# Substitutions in a minibinder against holo-[acyl-carrier-protein] synthase

The binder covers a mostly helical surface of holo-[acyl-carrier-protein] synthase from Verrucomicrobiota. Aromatic and aliphatic side chains lie among lysines and arginines there, bordered by a short stretch of strand and a glycine-containing loop.

Target sequence: MIFGIGTDIVEVDRIRKFCDKFEGKFLNRILLPTEQVYCLNYTDSAPYIAVRFAAKEAIAKAFGIGIGKKLGWHDIEIIREETGKPNVRLHGKAKFLMEKIGSEKIQISLSHTDKYATATAIIEAQSSSN

Starting binder, 75 residues: EDDGILEIDYEDGTYARLDKEDKTIEISTKDFSFIFSLENIEKIDRSEFQLIVLKAEELTEKEFEEYAKELKENQ

Modelled complex:
Amino acid sequence: MIFGIGTDIVEVDRIRKFCDKFEGKFLNRILLPTEQVYCLNYTDSAPYIAVRFAAKEAIAKAFGIGIGKKLGWHDIEIIREETGKPNVRLHGKAKFLMEKIGSEKIQISLSHTDKYATATAIIEAQSSSN
Amino acid sequence: EDDGILEIDYEDGTYARLDKEDKTIEISTKDFSFIFSLENIEKIDRSEFQLIVLKAEELTEKEFEEYAKELKENQ
């Protein structure tokens, strides 16, 4: 069954300006090193950073909370499968949240243009039926 | 959330509150506390509010005050 759904949209230029101004401090705040390596491999990294920002916000919304002390930016890792399909790897506090609700997987969908990045997250919880 | 309040609370002590009814944003970081008003506050969703808070963490109070003026002018 669906425990929660979240969606988010962010302007790519907002993220670009942040990245330009803060020389990697913003990236370190919101992305794990693996995510930074992936995004910075693109000539224009801003859309890829923006859609990961949106994805983490969407996941938090699907849990019914916000990014902060209960669920941090680094508790969520957006990864790429070999096929190019995005997926989610959870760490720390996010793993404990998943255990409490009986969920093993978060499904995500990511999309961006030059101007906007958006993400949708669905958290499924296992049925207690037998 | 439709209660008109957005709150962000980080383990490092950064706290922020957006109140859509009062049209105010309050932010406390390790370095400063600052409160200001925005006319179009209803258009600020949680993601935009996160960006404002993350900016406050990187700026001095003087720099953030200037940023807040820019937000007001671009409403």

All structures and effects on binding are computed, not measured.

The binder's first helix lies across target I15, F18, F22, F26 and F53, while its first strand pairs with the target loop at K69. Each mutant is made from the best design so far and compared with it, and its substitutions carry forward only where stated.

## E11S, S47H and L54F

Combining E11S, S47H and L54F gives a poorer predicted binder. In the starting binder, loop residue E11 forms a salt bridge with target K93. On the helix, S47 hydrogen-bonds to target D8, and L54 rests against target F18, F26 and R29. The mutant has no reliable placement, so the loss cannot be traced to one substitution.

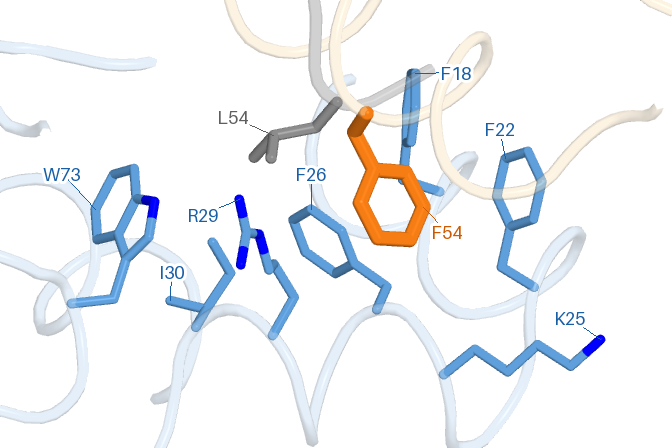
L54F among target F18, F22, F26 and R29, with the old side chain gray, the new one orange and target residues blue. Here and below, any dashes link polar atoms that lie close in one sampled model; only those that persist from model to model count as bonds in the text.

## I8K, E11M and D12S

Together, I8K, E11M and D12S are predicted to weaken binding greatly. Binder I8, on the first strand, only grazes target I67, but loop residues E11 and D12 pair with target K93 and R29. Removing these acids and adding a lysine may suit this basic surface poorly, although the mutant's position is too uncertain to check.

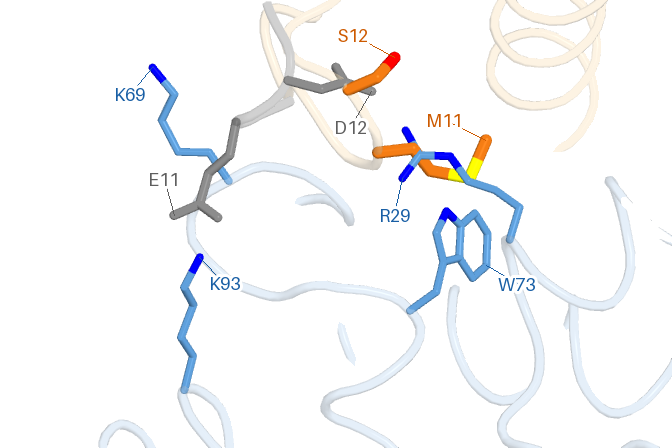
E11M and D12S laid onto the earlier design's pose, near target R29, K69 and K93.

## L54F

With L54F alone, the modelled interface improves greatly. The phenylalanine keeps the leucine's contacts with target F18, F26 and R29 and also reaches target F22 and K25. The larger ring probably fills this aromatic patch better, outweighing the lost salt bridge between binder D12 and target R29.

L54F carries forward. Its earlier poor showing therefore points to E11S, S47H or their combination with it.

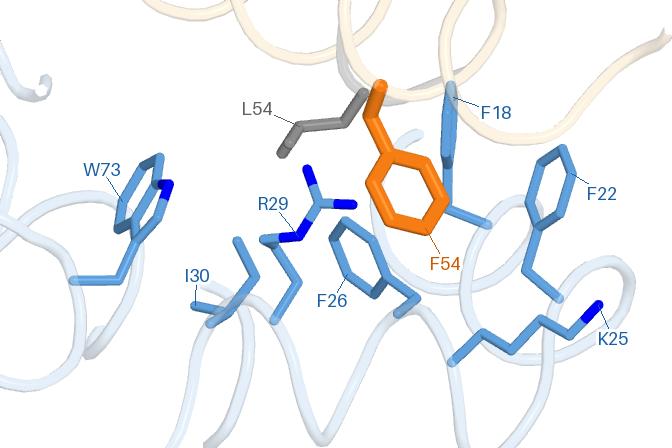
L54F beside target F18, F22, K25, F26 and R29.

## E58F

The E58F mutant is a much poorer predicted binder. At the end of the binder helix, E58 lies against target F22 and forms a salt bridge with target K25. Phenylalanine cannot keep that charge pair, but without a dependable model of the complex, the cause of the drop stays open.

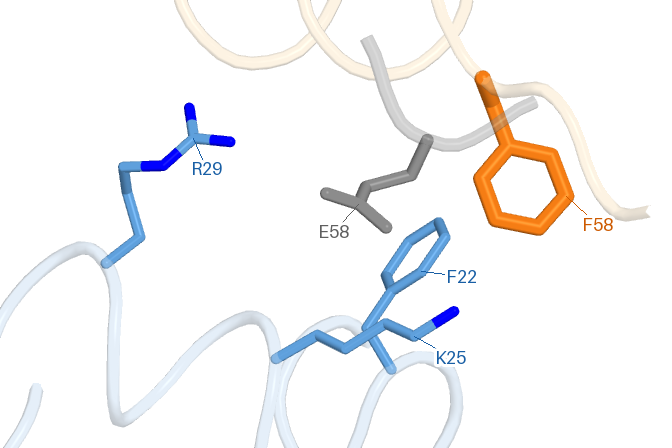
E58F superimposed on the earlier design's pose, with target F22, K25 and R29.

## K55A

K55A is predicted to strengthen binding. The lysine, on the binder helix, touches target F18 and F22 but brings its positive charge near target R14. Alanine keeps only the contact with target F18, so relief of repulsion is a likelier explanation than packing. The best design so far now carries L54F and K55A.

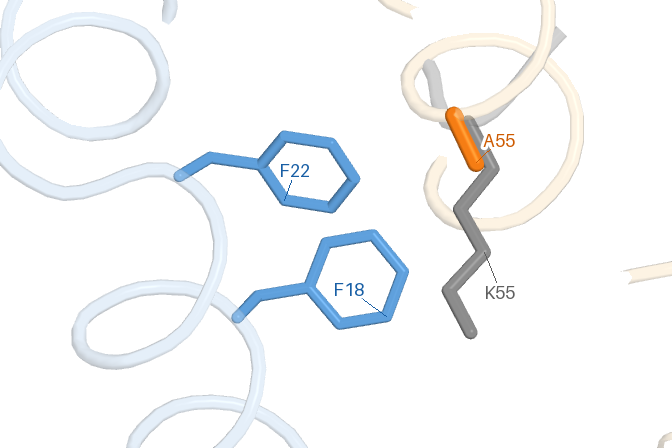
K55A next to target F18 and F22.

## F54W

The modelled interface deteriorates sharply with F54W. Tryptophan meets the same target residues as phenylalanine, namely F18, F22, K25, F26 and R29, so the contacts do not explain the result. The bulkier ring may fit the space less comfortably.

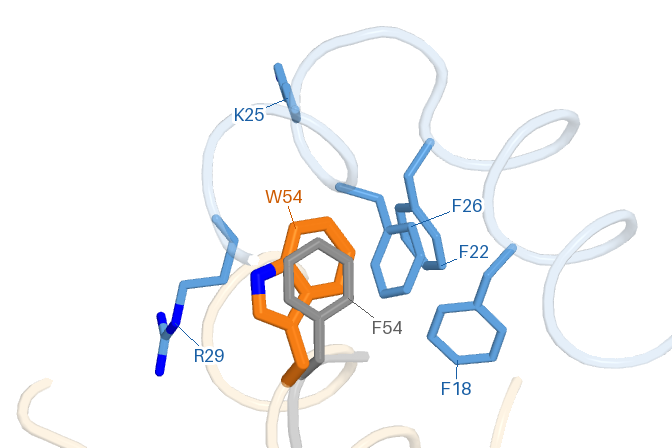
F54W against target F18, F22, K25, F26 and R29.

## L51K

L51K makes a far poorer predicted binder. From the middle of the binder helix, leucine reaches target R14, I15, F18, F26 and F53, of which lysine retains only F18 and F26. Binder Y67 also trades its hydrogen bond to target R14 for contact with target F18. A positive charge is probably costly in a hydrophobic pocket beside an arginine.

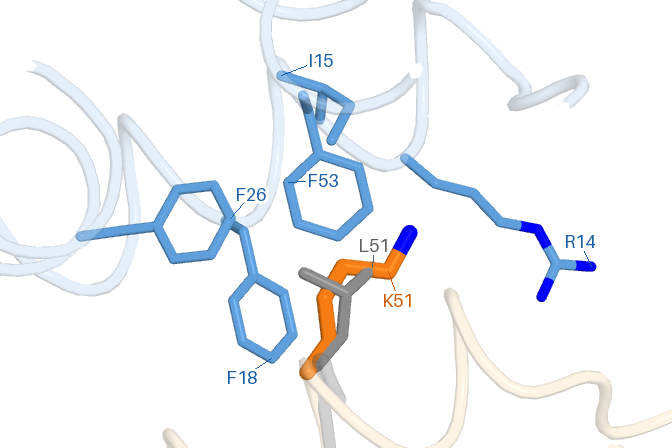
L51K with target R14, I15, F18, F26 and F53.

## D9E, F54D and E57K

Predicted binding weakens greatly with D9E, F54D and E57K, and the mutant cannot be placed reliably. Beforehand, binder D9 holds target K69 through both backbone and side chain, while binder F54 covers the aromatic patch and binder E57 pairs with target R29. An acid among phenylalanines and a lysine facing arginine are both plausible liabilities, though neither is isolated here.

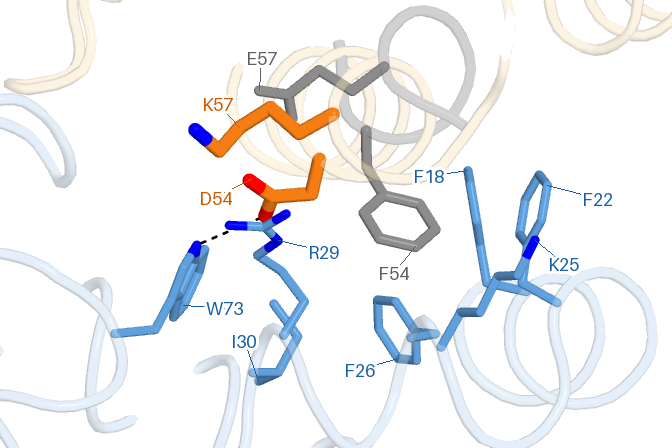
F54D and E57K near target F18, F22, F26 and R29.

## E11S

E11S leaves predicted binding about the same. In the binder loop, glutamate touches target K69 and forms a salt bridge with target K93, whereas serine hydrogen-bonds to that same K93. A neutral polar contact appears sufficient. This shifts suspicion in the first mutant toward S47H, without proving it responsible.

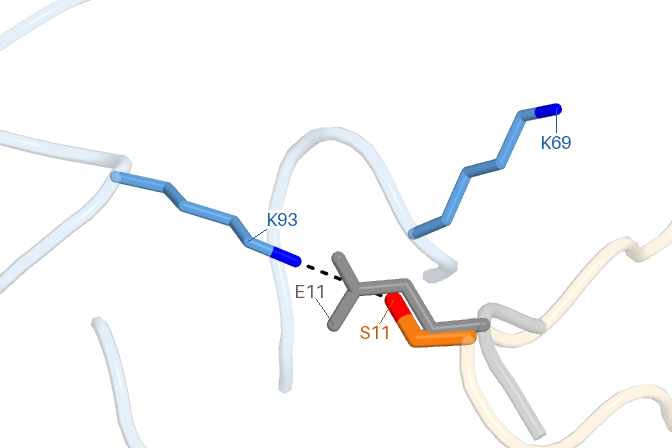
E11S beside target K69 and K93.

## L51V, E57Q and E58W

With L51V, E57Q and E58W, the modelled interface deteriorates severely. Valine reaches only target F18, and glutamine replaces the salt bridge to target R29 with a hydrogen bond. Tryptophan spreads over target F18, F22, K25, F26 and R29, while binder F54 shifts from target F22 and K25 to target I30 and W73. The added aromatic contact may fail to offset an underfilled pocket at binder position 51.

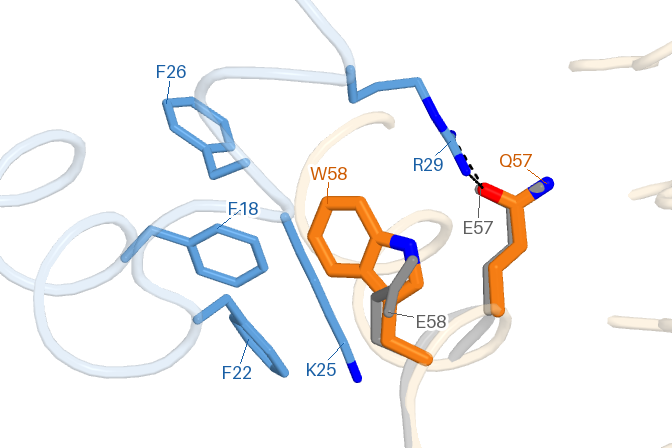
E58W and E57Q with target F18, F22, K25, F26 and R29.

## E57D

The modelled interface is essentially unaffected by E57D. The shorter acid on the binder helix still forms the salt bridge with target R29, perhaps because the flexible arginine accommodates the difference in reach.

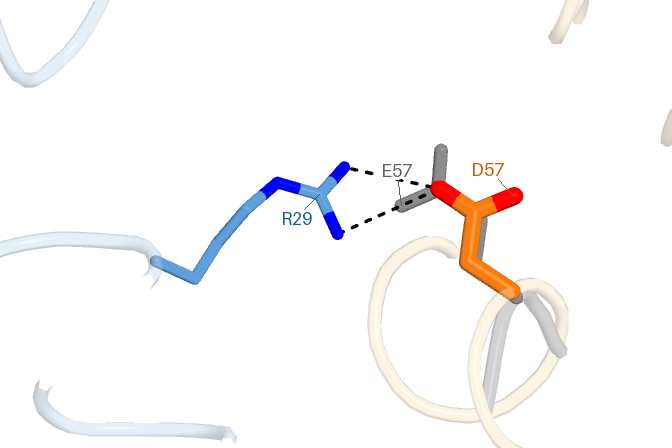
E57D beside target R29.

## D45M

D45M is predicted to weaken binding. Binder D45, in the loop just before the helix, sits near the like charge of target D8. Methionine removes that repulsion but finds no lasting partner, and binder Y10 loses its hydrogen bond to target W73. The longer side chain may disturb how the binder sits.

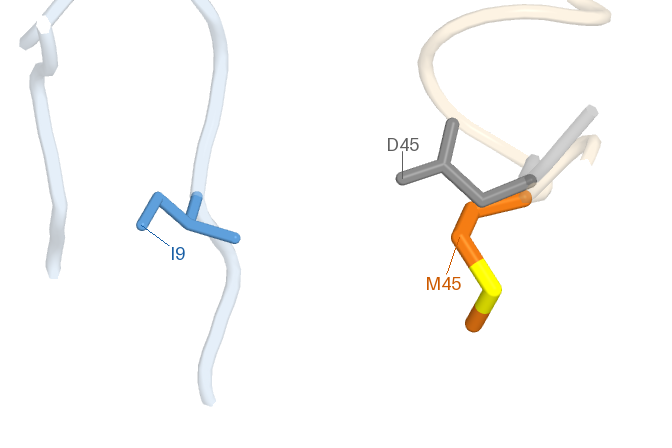
D45M shown with target I9.

## D9Y, F54D and E57Y

A much poorer predicted binder results from D9Y, F54D and E57Y. These remove the acids that pair with target K69 and R29, along with the ring covering the aromatic patch. No trustworthy arrangement emerges to show new contacts. Both mutants containing F54D fare badly, but both also alter binder positions 9 and 57, so the cause is unresolved.

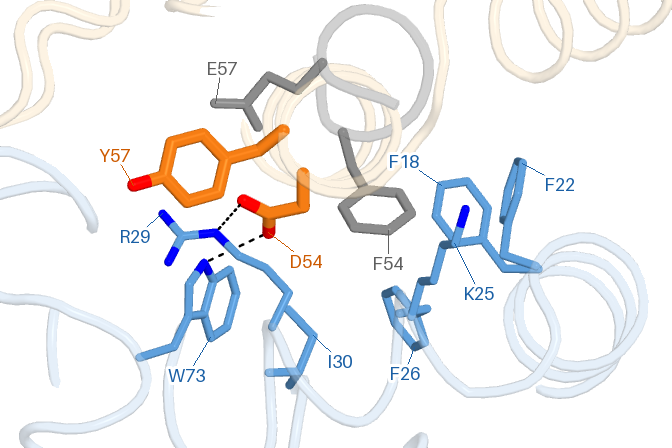
F54D and E57Y among target F18, F22, F26 and R29.

## S47L, Q50I and L51M

S47L, Q50I and L51M together are predicted to weaken binding substantially. On the binder helix, S47 and Q50 hydrogen-bond to target D8 and the backbone of target I67, respectively. Their replacements lose those bonds: L47 lies against target V10, R14, I15 and F53, and I50 against target F53 and W73. Binder M51 touches only target F18.

A new salt bridge from binder D45 to target R14 does not rescue the mutant. The lost hydrogen bonds and the poorer reach at position 51 could each contribute.

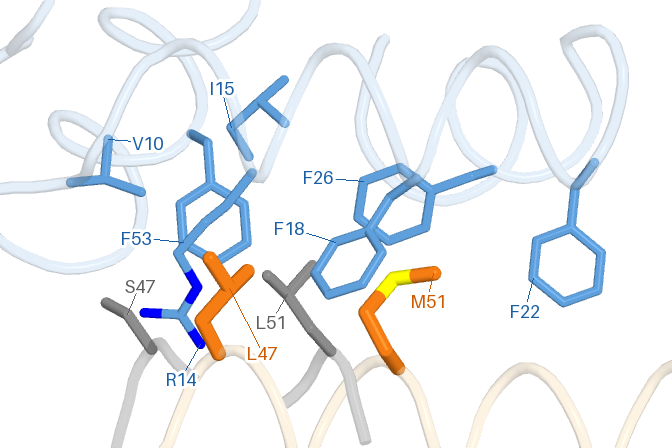
L51M and S47L with target V10, R14, I15, F18 and F53.

## D45T

D45T yields a comparable predicted binder. Threonine removes the charge near target D8 and makes no persistent target contact. Taken with D45M, this suggests that the repulsion here costs little.

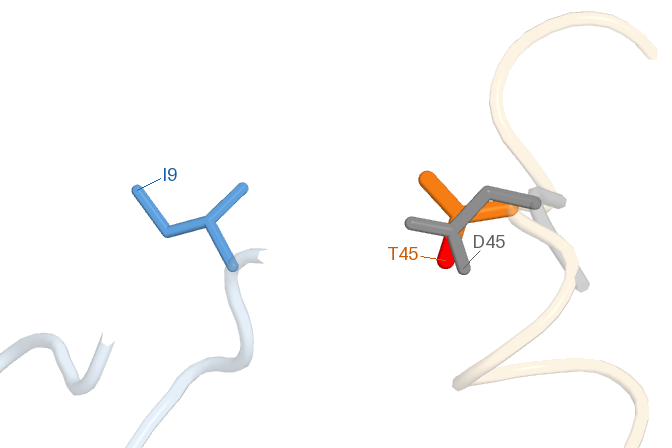
D45T shown with target I9.

## L51F

The modelled interface deteriorates with L51F. Phenylalanine keeps all of leucine's partners and adds target V10, so lost contacts cannot account for it. The pocket may suit leucine's branched shape better than a large, flat ring.

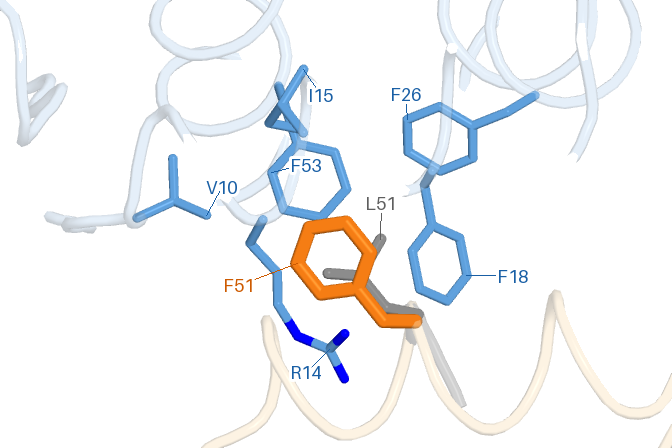
L51F among target V10, R14, I15, F18, F26 and F53.

## E57Y

Predicted binding holds roughly steady with E57Y. The tyrosine only brushes target R29, giving up the salt bridge. Meanwhile, binder D12 pairs with that arginine and binder Y10 settles against it, which may compensate.

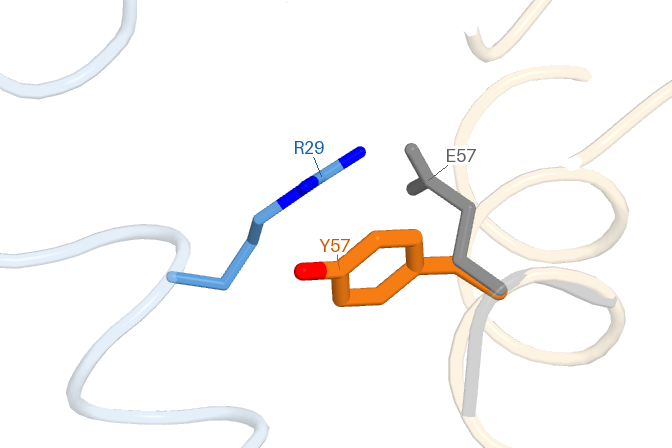
E57Y next to target R29.

## E11D, E48Y and E58F

The mutant carrying E11D, E48Y and E58F is a better predicted binder. Binder D11 preserves the contacts with target K69 and K93. Early in the binder helix, Y48 lies against target R14 in place of a salt bridge. Binder E58, which by now pairs with target R29, gives way to a ring touching target F22, K25, F26 and R29.

Neighbours adjust as well. Binder Y10 gains packing against target R29 and W73, binder R46 takes over from Q50 in bonding to the backbone of target I67, and binder F54 leaves target F18.

Broader aromatic packing may explain the gain, but no single substitution can be credited. E58F alone, before K55A, is strongly unfavorable, so its effect appears to depend on its surroundings. All three substitutions carry forward.

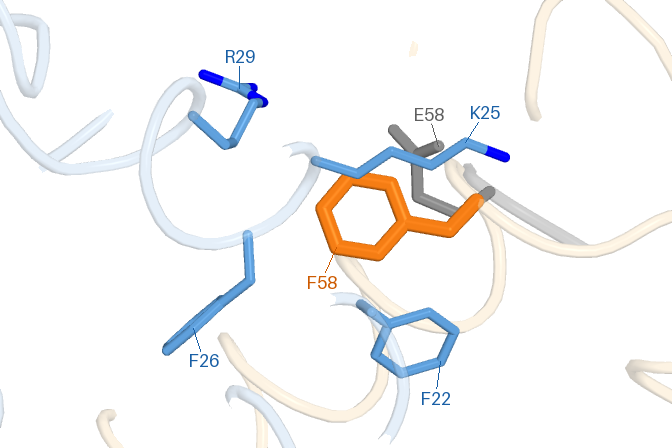
E58F against target F22, K25, F26 and R29.

## D45W

D45W is predicted to weaken binding drastically. In the best design so far, binder D45 makes only glancing contact with target I9, and the mutant has no well-defined placement. With threonine tolerated and methionine unfavorable, bulk in this loop is a plausible problem.

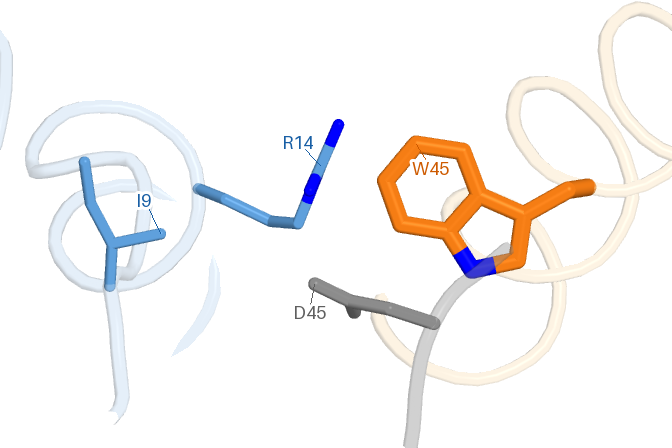
D45W laid onto the earlier design's pose, near target I9 and R14.

## The resulting design

The best design overall carries E11D, E48Y, L54F, K55A and E58F. It is a far better predicted binder than the start, and its interface is modelled with confidence.

Final sequence: EDDGILEIDYDDGTYARLDKEDKTIEISTKDFSFIFSLENIEKIDRSYFQLIVFAAEFLTEKEFEEYAKELKENQ

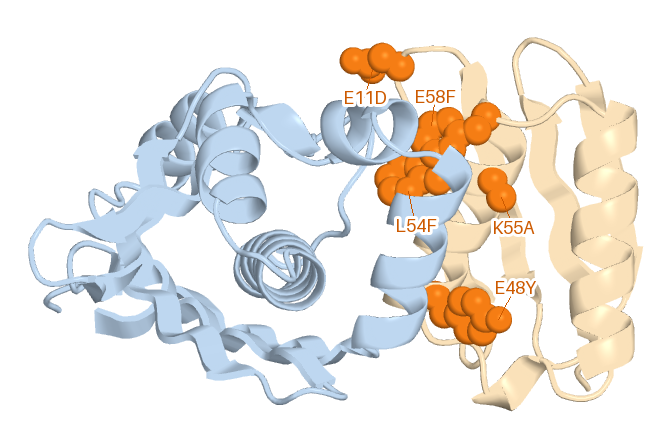
The whole final complex, with the target pale blue, the binder pale orange and side chains that differ from the start as orange spheres.

## What this target wants from a binder

The predictions favor a helix with closely fitted hydrophobic side chains. Binder position 51 prefers leucine in the pocket of target I15, F18, F26 and F53. Binder position 54 prefers phenylalanine, which ends up against target F26, R29, I30 and W73. Alanine is favored over lysine at binder position 55, near target R14. Aromatics at binder positions 48 and 58 are supported only as a combination that includes D11.

Around this core, the favored design keeps binder D9 paired with target K69, binder Y10 and Q50 against target W73, and binder S47 bonded to target D8, although none of these is tested alone. There is more latitude at binder position 11, which accepts serine, and position 57, which accepts aspartate or tyrosine.

The predictions argue against lysine or phenylalanine at binder position 51, tryptophan and possibly an acid at 54, and large hydrophobic side chains at 45. They favor matching the shape and charge of each site over simply adding bulk.